Fitting a nanobody to a bacterial BON domain-containing protein

How can a nanobody cover a helix whose nonpolar patches lie right beside charged side chains? This site on a bacterial BON domain-containing protein mixes alanine and methionine with acidic and basic residues, and burying a charge without a partner costs energy. All structures and binding effects described here are inferred by computation rather than observed.

Target sequence: MMRTDAELKADLMERIDSLPSINKADIEVFVDHGEVTLNGHVDTYQTRFQVERTARRVQGMRALQIKIKPTETIHKRGSR

Starting nanobody: QVQLVESGGGSVQAGGSLRLSCAASGSIPSLIFMGWYRQAPGKQRELVAAINLSGSPVYADFVKGRFTISRDNAKNTVYLQMNSLKPEDTAVYYCKASPRSPGNPPRLDKYWGQGTQVTVSS

Predicted structure:
Amino acid sequence: MMRTDAELKADLMERIDSLPSINKADIEVFVDHGEVTLNGHVDTYQTRFQVERTARRVQGMRALQIKIKPTETIHKRGSR
Amino acid sequence: QVQLVESGGGSVQAGGSLRLSCAASGSIPSLIFMGWYRQAPGKQRELVAAINLSGSPVYADFVKGRFTISRDNAKNTVYLQMNSLKPEDTAVYYCKASPRSPGNPPRLDKYWGQGTQVTVSS
Repeated sequence: MMRTDAELKADLMERIDSLPSINKADIEVFVDHGEVTLNGHVDTYQTRFQVERTARRVQGMRALQIKIKPTETIHKRGSR
Repeated sequence: QVQLVESGGGSVQAGGSLRLSCAASGSIPSLIFMGWYRQAPGKQRELVAAINLSGSPVYADFVKGRFTISRDNAKNTVYLQMNSLKPEDTAVYYCKASPRSPGNPPRLDKYWGQGTQVTVSS
């Protein structure tokens, strides 16, 4: 099962973007020689957990590093 | 039910340009991901470029800045501007669209176009 970095990135972006509440997130996907880094911010720890679980289902990664930070709980204000 | 209609393929000389279009029609859910794949004779289909709902693209390494993907969300249409075409770009180009997968369990439906031939001669 040979996957290019672009194919991995596309798969990750597609799956992450399909998650509930992802509209409140700011996630970048970086892939280099099969090694994946997810960086950015989400609104809740629950969303971070969903992103991580979703990413771990992708086949063909050599490594996965999660650098996503929750911005506390969901607020009416405070998304910055 | 989504139908994808590709256009813009054809024959050009090396160094030339083509612009591919793919319009989605039918009962269109949110199309969170649209993209282009290609298949040359005797080879496996490969990703060329894809773009998500917010406009963030991904490109295969062989593109090397020669192609640009874009989308018009109001028209559910994705475009591929192909510049500096090479003979090795000769292939059938397929449009793909992926809806948001709501519900439990989510289902990853994927829609494919019929393909459009791109031929680049020396």

Numbering is sequential along each chain, with no antibody scheme. Initially, binder Leu47 and Val58 cover the helix near target Ala6, while binder Phe33 rests on target Ala10, Met13 and Glu14. Binder Lys96 and Ser98 engage target Glu14, and binder Asn52 engages target Asp17. Each mutant is made from the best design so far, called the parent.

Problem 1. Does the Ile32→Phe + Tyr59→Leu mutant retain, exceed or fall short of the parent's binding? Solution. It is predicted to retain it, and the parent stays. In CDR1, Phe32 lies against target Asp17 and Ser18 as isoleucine does, while framework position 59 only grazes target Ala6 with either side chain.

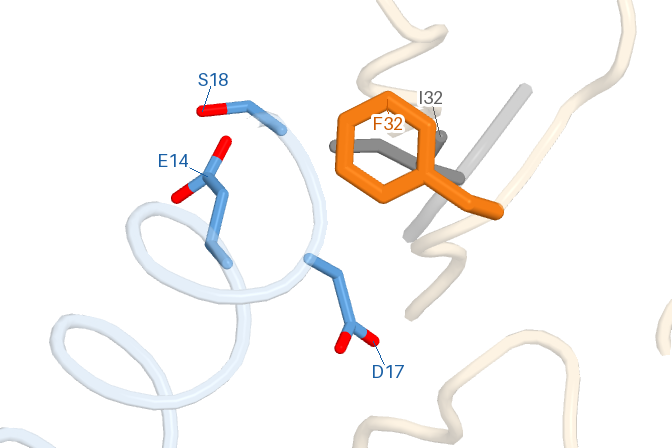
Ile32→Phe beside target Glu14, Asp17 and Ser18, with the old side chain gray, the new one orange and target residues blue. These views use one predicted model apiece and draw its polar contacts as dashes; the text counts only contacts that most of the models share.

Problem 2. Is Ser98→Thr harmful or helpful? Solution. Helpful, by prediction, and this mutant becomes the parent. Both CDR3 residues touch target Glu14 and hydrogen-bond to it, while binder Ile32 loses its contact with target Asp17. The contacts do not explain the gain, though threonine's branch may steady the hydroxyl.

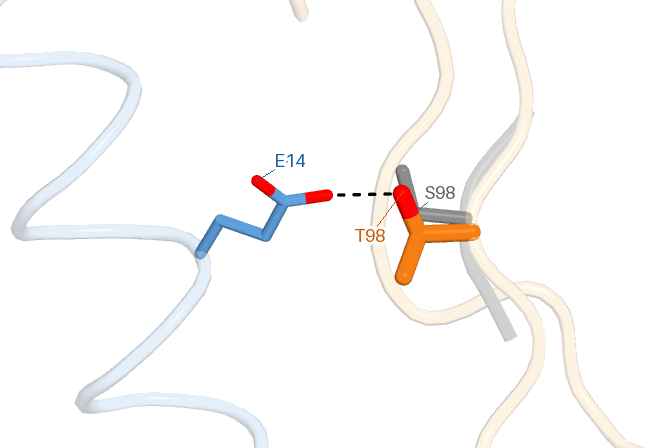
Ser98→Thr beside target Glu14.

Problem 3. Can you tell whether Ile32→Tyr + Phe33→Asn damages the interface? Solution. Yes, predicted binding suffers greatly, and both mutations are dropped. In the parent's CDR1, Ile32 meets target Ser18, and Phe33 covers target Ala10, Met13 and Glu14. The mutant cannot be placed reliably. Losing that nonpolar cover is a plausible cause, but tyrosine may share the blame.

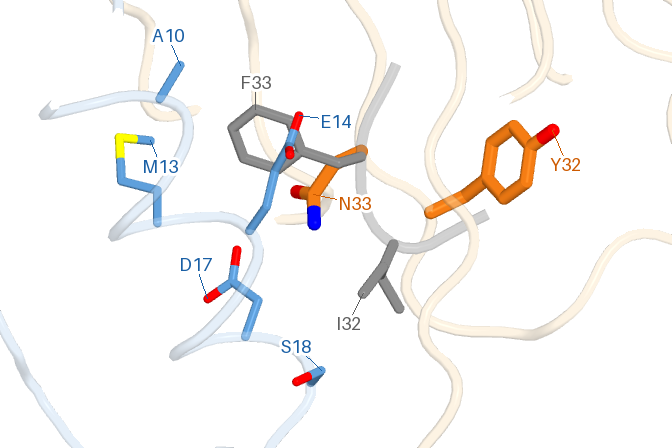
Ile32→Tyr + Phe33→Asn with target Ala10, Met13, Glu14, Asp17 and Ser18.

Problem 4. Does Val58→Trp match, exceed or fall short of the parent's binding? Solution. It is computed to fall far short and is discarded. Val58, in CDR2, fits against target Ala6, Lys9 and Met13. No dependable binding arrangement emerges with tryptophan, whose rings probably need more room than the helix leaves.

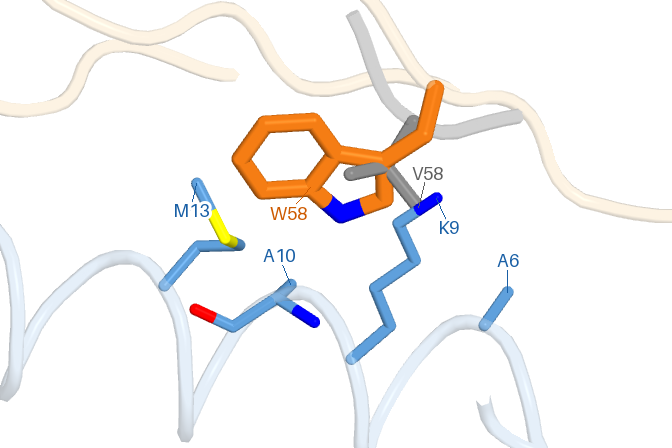
Val58→Trp with target Ala6, Lys9, Ala10 and Met13.

Problem 5. Is Ser56→Tyr harmful or helpful? Solution. Neither, as modelled, so serine stays. Ser56 in CDR2 only brushes target Met13, whereas tyrosine rests against it and hydrogen-bonds to target Lys9. The cost of stripping water from those polar groups may cancel the benefit of the new contacts.

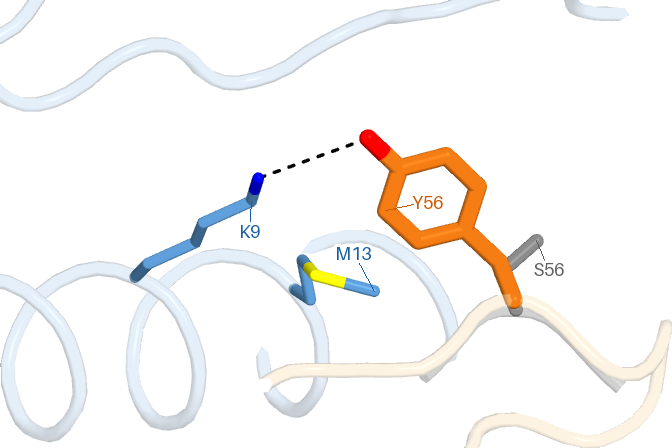
Ser56→Tyr beside target Lys9 and Met13.

Problem 6. Would you say Val58→Thr damages the interface? Solution. Yes, binding is expected to suffer, and valine stays. Threonine keeps the contacts with target Ala6 and Lys9 but loses Met13. Because it has nearly valine's shape, the result suggests that a methyl suits this patch better than a hydroxyl.

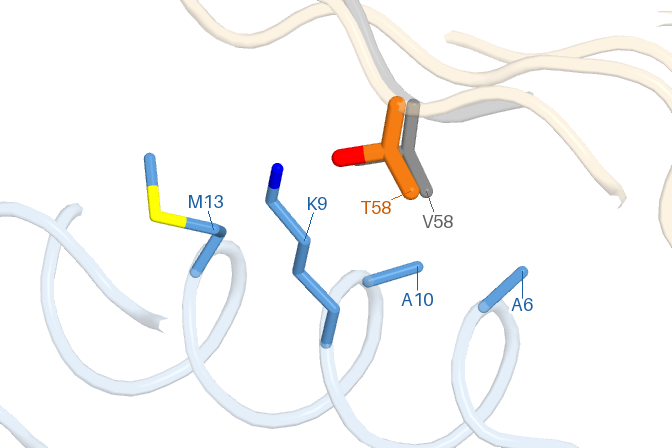
Val58→Thr with target Ala6, Lys9, Ala10 and Met13.

Problem 7. Does Phe33→Arg + Val58→Arg retain, exceed or fall short of the parent's binding? Solution. It falls far short in the prediction and is set aside. The parent's Phe33 and Val58 both touch target Met13 and nearby alanines, whereas the mutant finds no convincing placement. Long, charged side chains probably suit this patch poorly, although their separate effects are unknown.

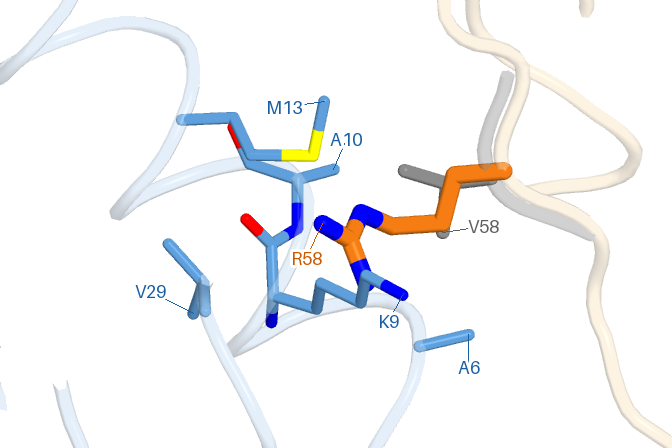
Val58→Arg laid onto the parent's pose, with target Ala6, Lys9, Ala10, Met13 and Val29.

Problem 8. Is Phe33→Trp harmful or helpful? Solution. Harmful, by prediction, so phenylalanine stays. Tryptophan keeps target Met13 and Glu14, gives up Ala10, and touches and hydrogen-bonds to Asp17. Binder Ile32 also regains target Asp17, but binder Val58 loses target Met13. The larger ring seems to gain its polar bond at the expense of more useful nonpolar packing.

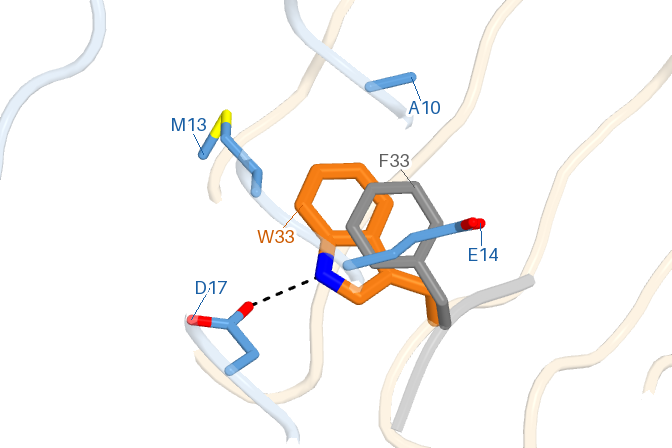
Phe33→Trp with target Ala10, Met13, Glu14 and Asp17.

Problem 9. Can you tell whether Thr98→Ile + Asn104→Gln damages the interface? Solution. Yes, modelled binding suffers, and the parent stands. Ile98 still touches target Glu14 but lacks the hydroxyl that bonds to it. Position 104, also in CDR3, skims target Pro20 and Gln50 before and after. The lost hydrogen bond is the likelier cause, though neither mutation is tested alone.

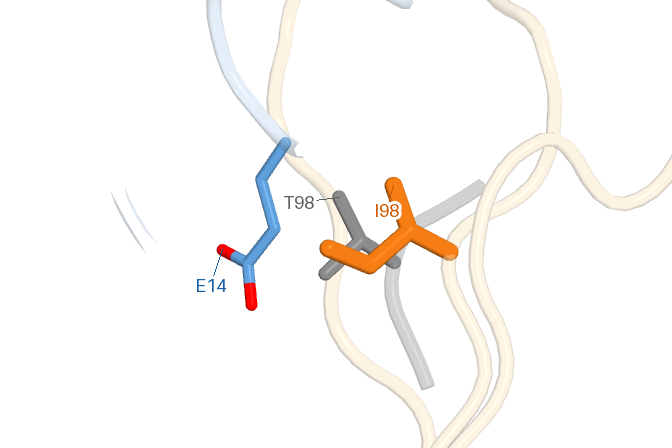
Thr98→Ile beside target Glu14.

Problem 10. Does Leu108→Ile match, exceed or fall short of the parent's binding? Solution. It is predicted to roughly match it, and leucine stays. This CDR3 side chain shifts from target Arg15 to Glu14, while binder Pro106 picks up target Leu19. Either isomer can apparently rest against the hydrocarbon portion of a charged residue.

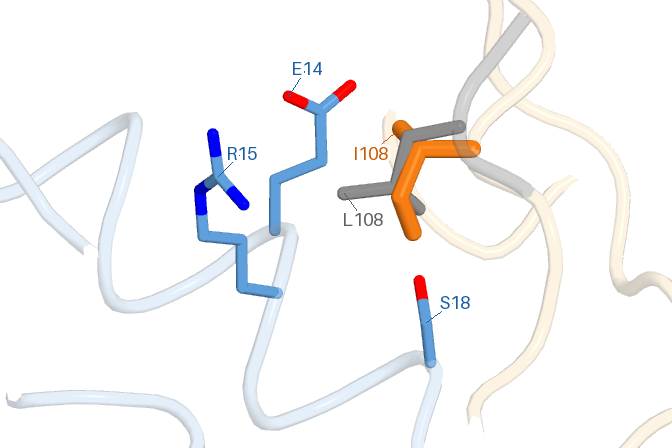
Leu108→Ile with target Glu14, Arg15 and Ser18.

Problem 11. Is Asn52→Tyr + Arg100→Val harmful or helpful? Solution. Very harmful, as computed, and neither mutation is kept. Asn52 in CDR2 touches target Met13 and hydrogen-bonds to Asp17, while Arg100 in CDR3 lightly meets target Asp17, Ser18 and Leu19. The mutant yields no trustworthy complex. Crowding at 52, loss of the long cation at 100, or both could be responsible.

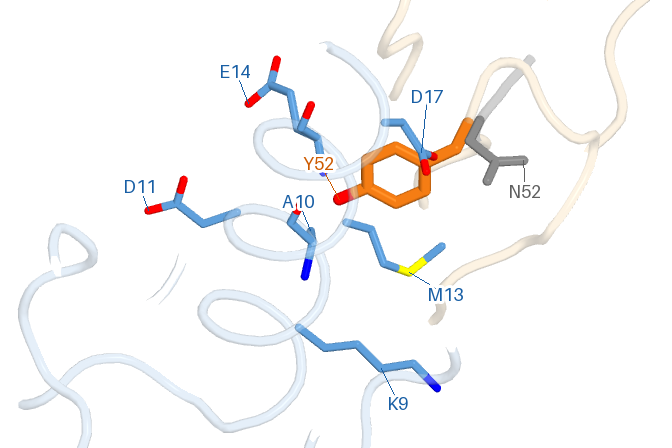
Asn52→Tyr laid onto the parent's pose, with target residues including Met13, Glu14 and Asp17.

Problem 12. Would you say Pro105→Tyr damages the interface? Solution. Yes, binding is predicted to suffer, so proline stays. Pro105 in CDR3 grazes target Arg57, whereas tyrosine makes no lasting contact. Binder Pro106 loses target Ser18, although binder Ile32 regains target Asp17. Proline's rigidity may help shape the loop for its neighbours.

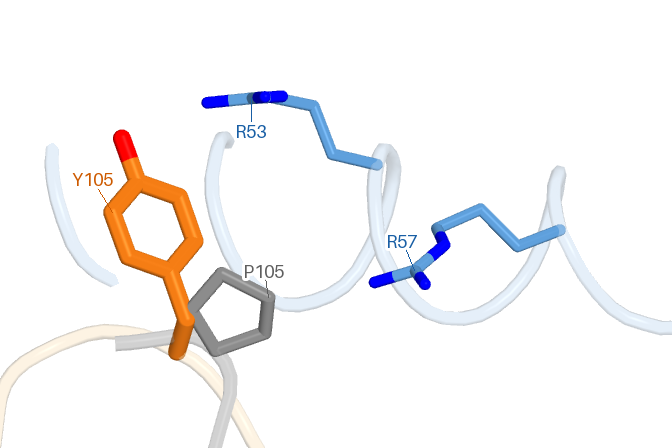
Pro105→Tyr with target Arg53 and Arg57.

Problem 13. Does Ile32→Val retain, exceed or fall short of the parent's binding? Solution. It is predicted to exceed it, and Val32 joins Thr98 in the parent. Valine touches target Asp17 as well as Ser18. Elsewhere, binder Leu47 reaches target Ala10, binder Arg100 settles against target Pro20, and binder Ser101 forms a backbone-to-backbone hydrogen bond with target Ser18. Removing one carbon may let the whole surface seat more closely.

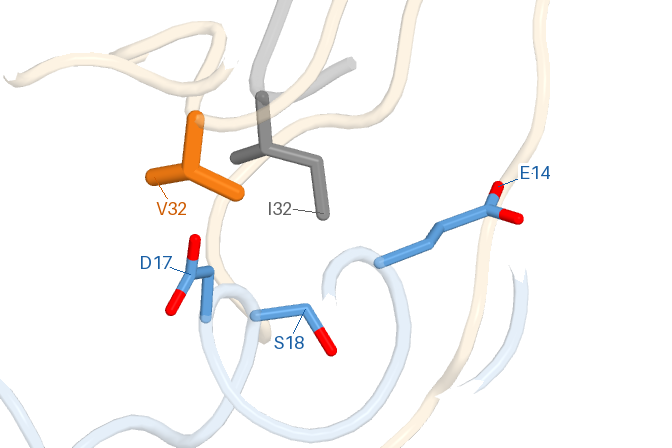
Ile32→Val with target Glu14, Asp17 and Ser18.

Problem 14. Is Phe33→Leu harmful or helpful? Solution. Harmful, as modelled, and the parent stands. Leucine keeps target Met13 and Glu14, but both it and binder Leu47 lose target Ala10. Binder Asn104 also loses a hydrogen bond to target Gln50. A new salt bridge from binder Lys110 to target Glu14 apparently does not make up the difference.

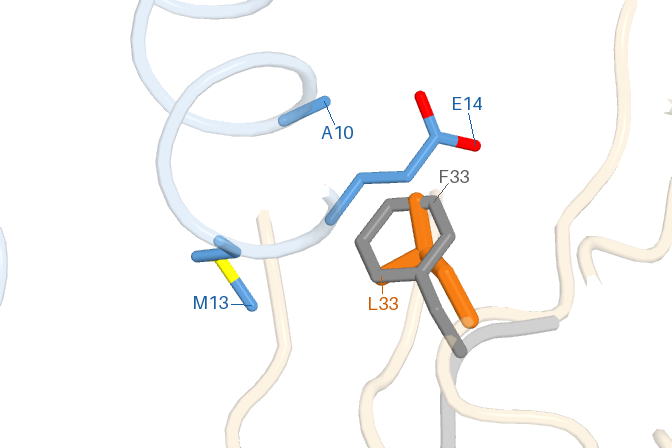
Phe33→Leu with target Ala10, Met13 and Glu14.

Problem 15. Can you tell whether Arg100→Lys damages the interface? Solution. Binding is expected to hold, and arginine stays. Lysine preserves the contact with target Pro20 and adds hydrogen bonds to the backbone of target Asp17 and Leu19. These bring no clear gain, and either long, positive side chain seems to serve.

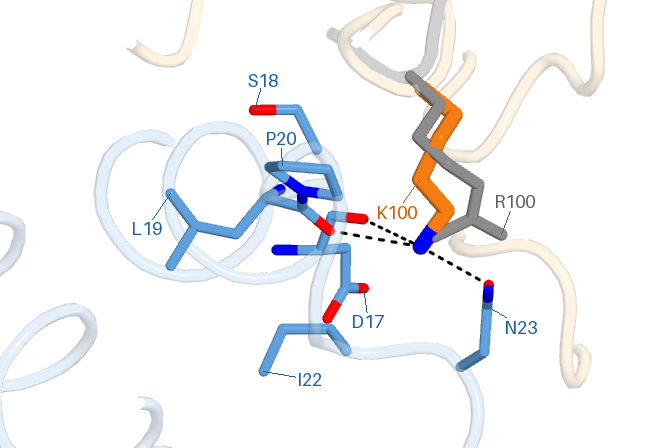
Arg100→Lys with target residues including Asp17, Leu19 and Pro20.

Problem 16. Does Arg100→Asn match, exceed or fall short of the parent's binding? Solution. It is computed to fall far short and is dropped. Asparagine loses target Pro20 and finds no stable partner. Binder Leu47, Asn104 and Leu108 also lose their links to target Ala10, Gln50 and Glu14, respectively. Since lysine is tolerated, reach, positive charge or both probably support the wider interface.

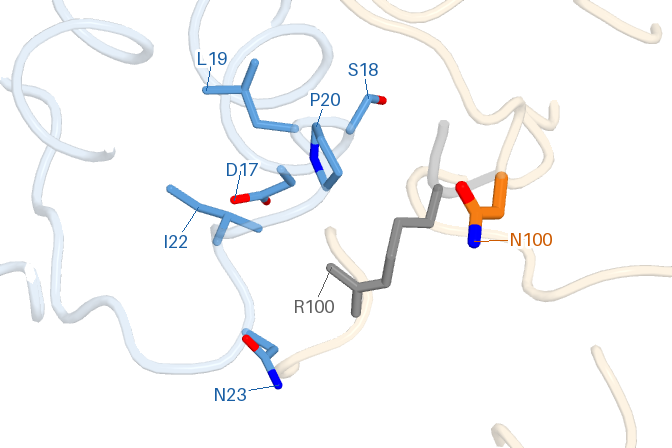
Arg100→Asn with target residues including Asp17, Leu19 and Pro20.

Problem 17. Is Thr98→Asp harmful or helpful? Solution. Severely harmful, by prediction, so threonine stays. Thr98 touches and hydrogen-bonds to target Glu14, while the aspartate mutant has no reliable bound geometry. Replacing a hydrogen-bond donor with a negative charge probably repels the glutamate.

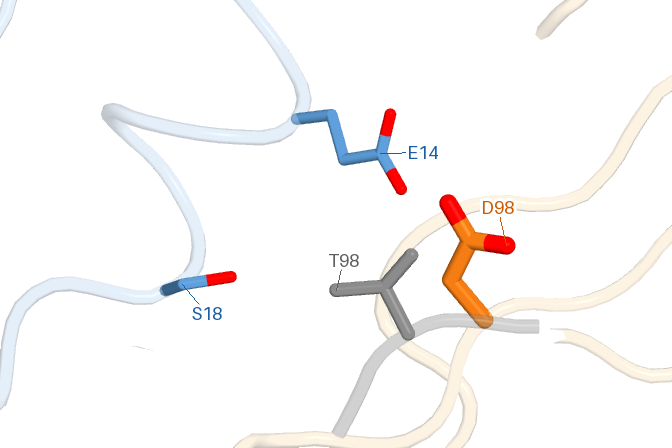
Thr98→Asp with target Glu14 and Ser18.

Problem 18. Would you say Phe33→Leu + Asn52→Arg damages the interface? Solution. No, predicted binding benefits, and both mutations are kept. Leu33 again holds target Met13 and Glu14 without Ala10, and binder Lys110 again pairs with target Glu14. Arg52 retains target Met13, replaces the hydrogen bond to Asp17 with a salt bridge, and hydrogen-bonds to the backbone of target Ile27. Leucine alone is unfavourable in this same parent, so the gain points to arginine, probably through its charge and reach. Whether arginine needs the smaller Leu33 is untested.

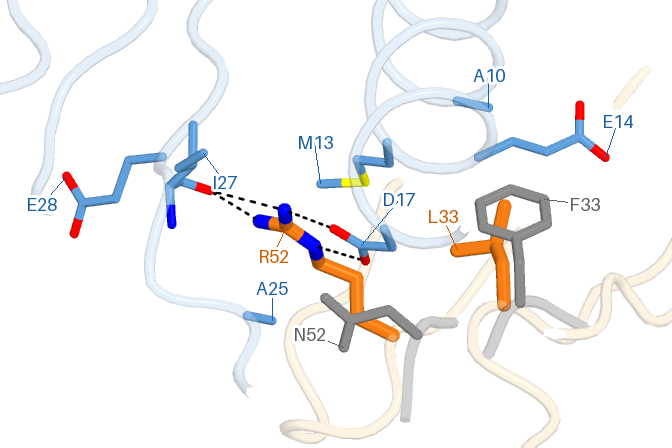
Phe33→Leu + Asn52→Arg with target residues including Met13, Glu14, Asp17 and Ile27.

The best design overall carries Ile32→Val + Phe33→Leu + Asn52→Arg + Ser98→Thr. Its interface is modelled with confidence, and it is predicted to bind far better than the starting nanobody.

Final sequence: QVQLVESGGGSVQAGGSLRLSCAASGSIPSLVLMGWYRQAPGKQRELVAAIRLSGSPVYADFVKGRFTISRDNAKNTVYLQMNSLKPEDTAVYYCKATPRSPGNPPRLDKYWGQGTQVTVSS

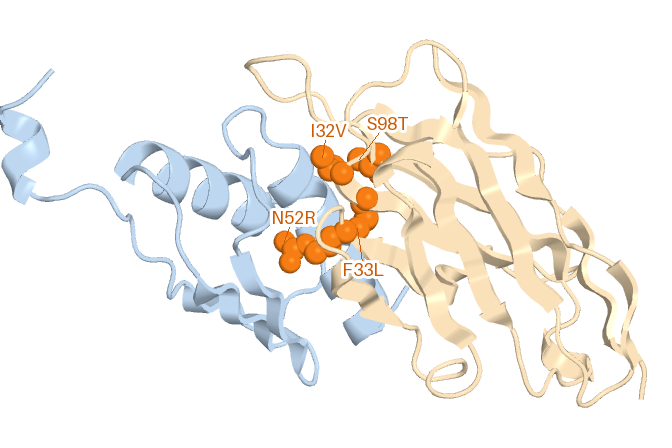
The final complex, with the target pale blue, the binder pale orange and side chains that differ from the start as orange spheres.

The predictions favor a binder that supplies partners for the target's acidic residues. Target Asp17 pairs with arginine at binder position 52, while target Glu14 takes a hydroxyl at binder position 98, preferably threonine's, alongside binder Lys96 and Lys110. Over target Met13 and the neighbouring alanines, they favor compact valine at binder position 58 and a nonpolar residue at 33: phenylalanine does best alongside Asn52, and leucine serves alongside Arg52. Toward the end of the helix, the preferred binder has valine at 32, arginine or lysine at 100, and proline at 105.

On the binder, the same predictions argue against bulk or polarity at 58, tryptophan at 33, a negative charge at 98, and a short, neutral side chain at 100. They also advise against gaining a polar contact at the price of the packing around target Ala10 and Met13, unless another mutation repays the loss.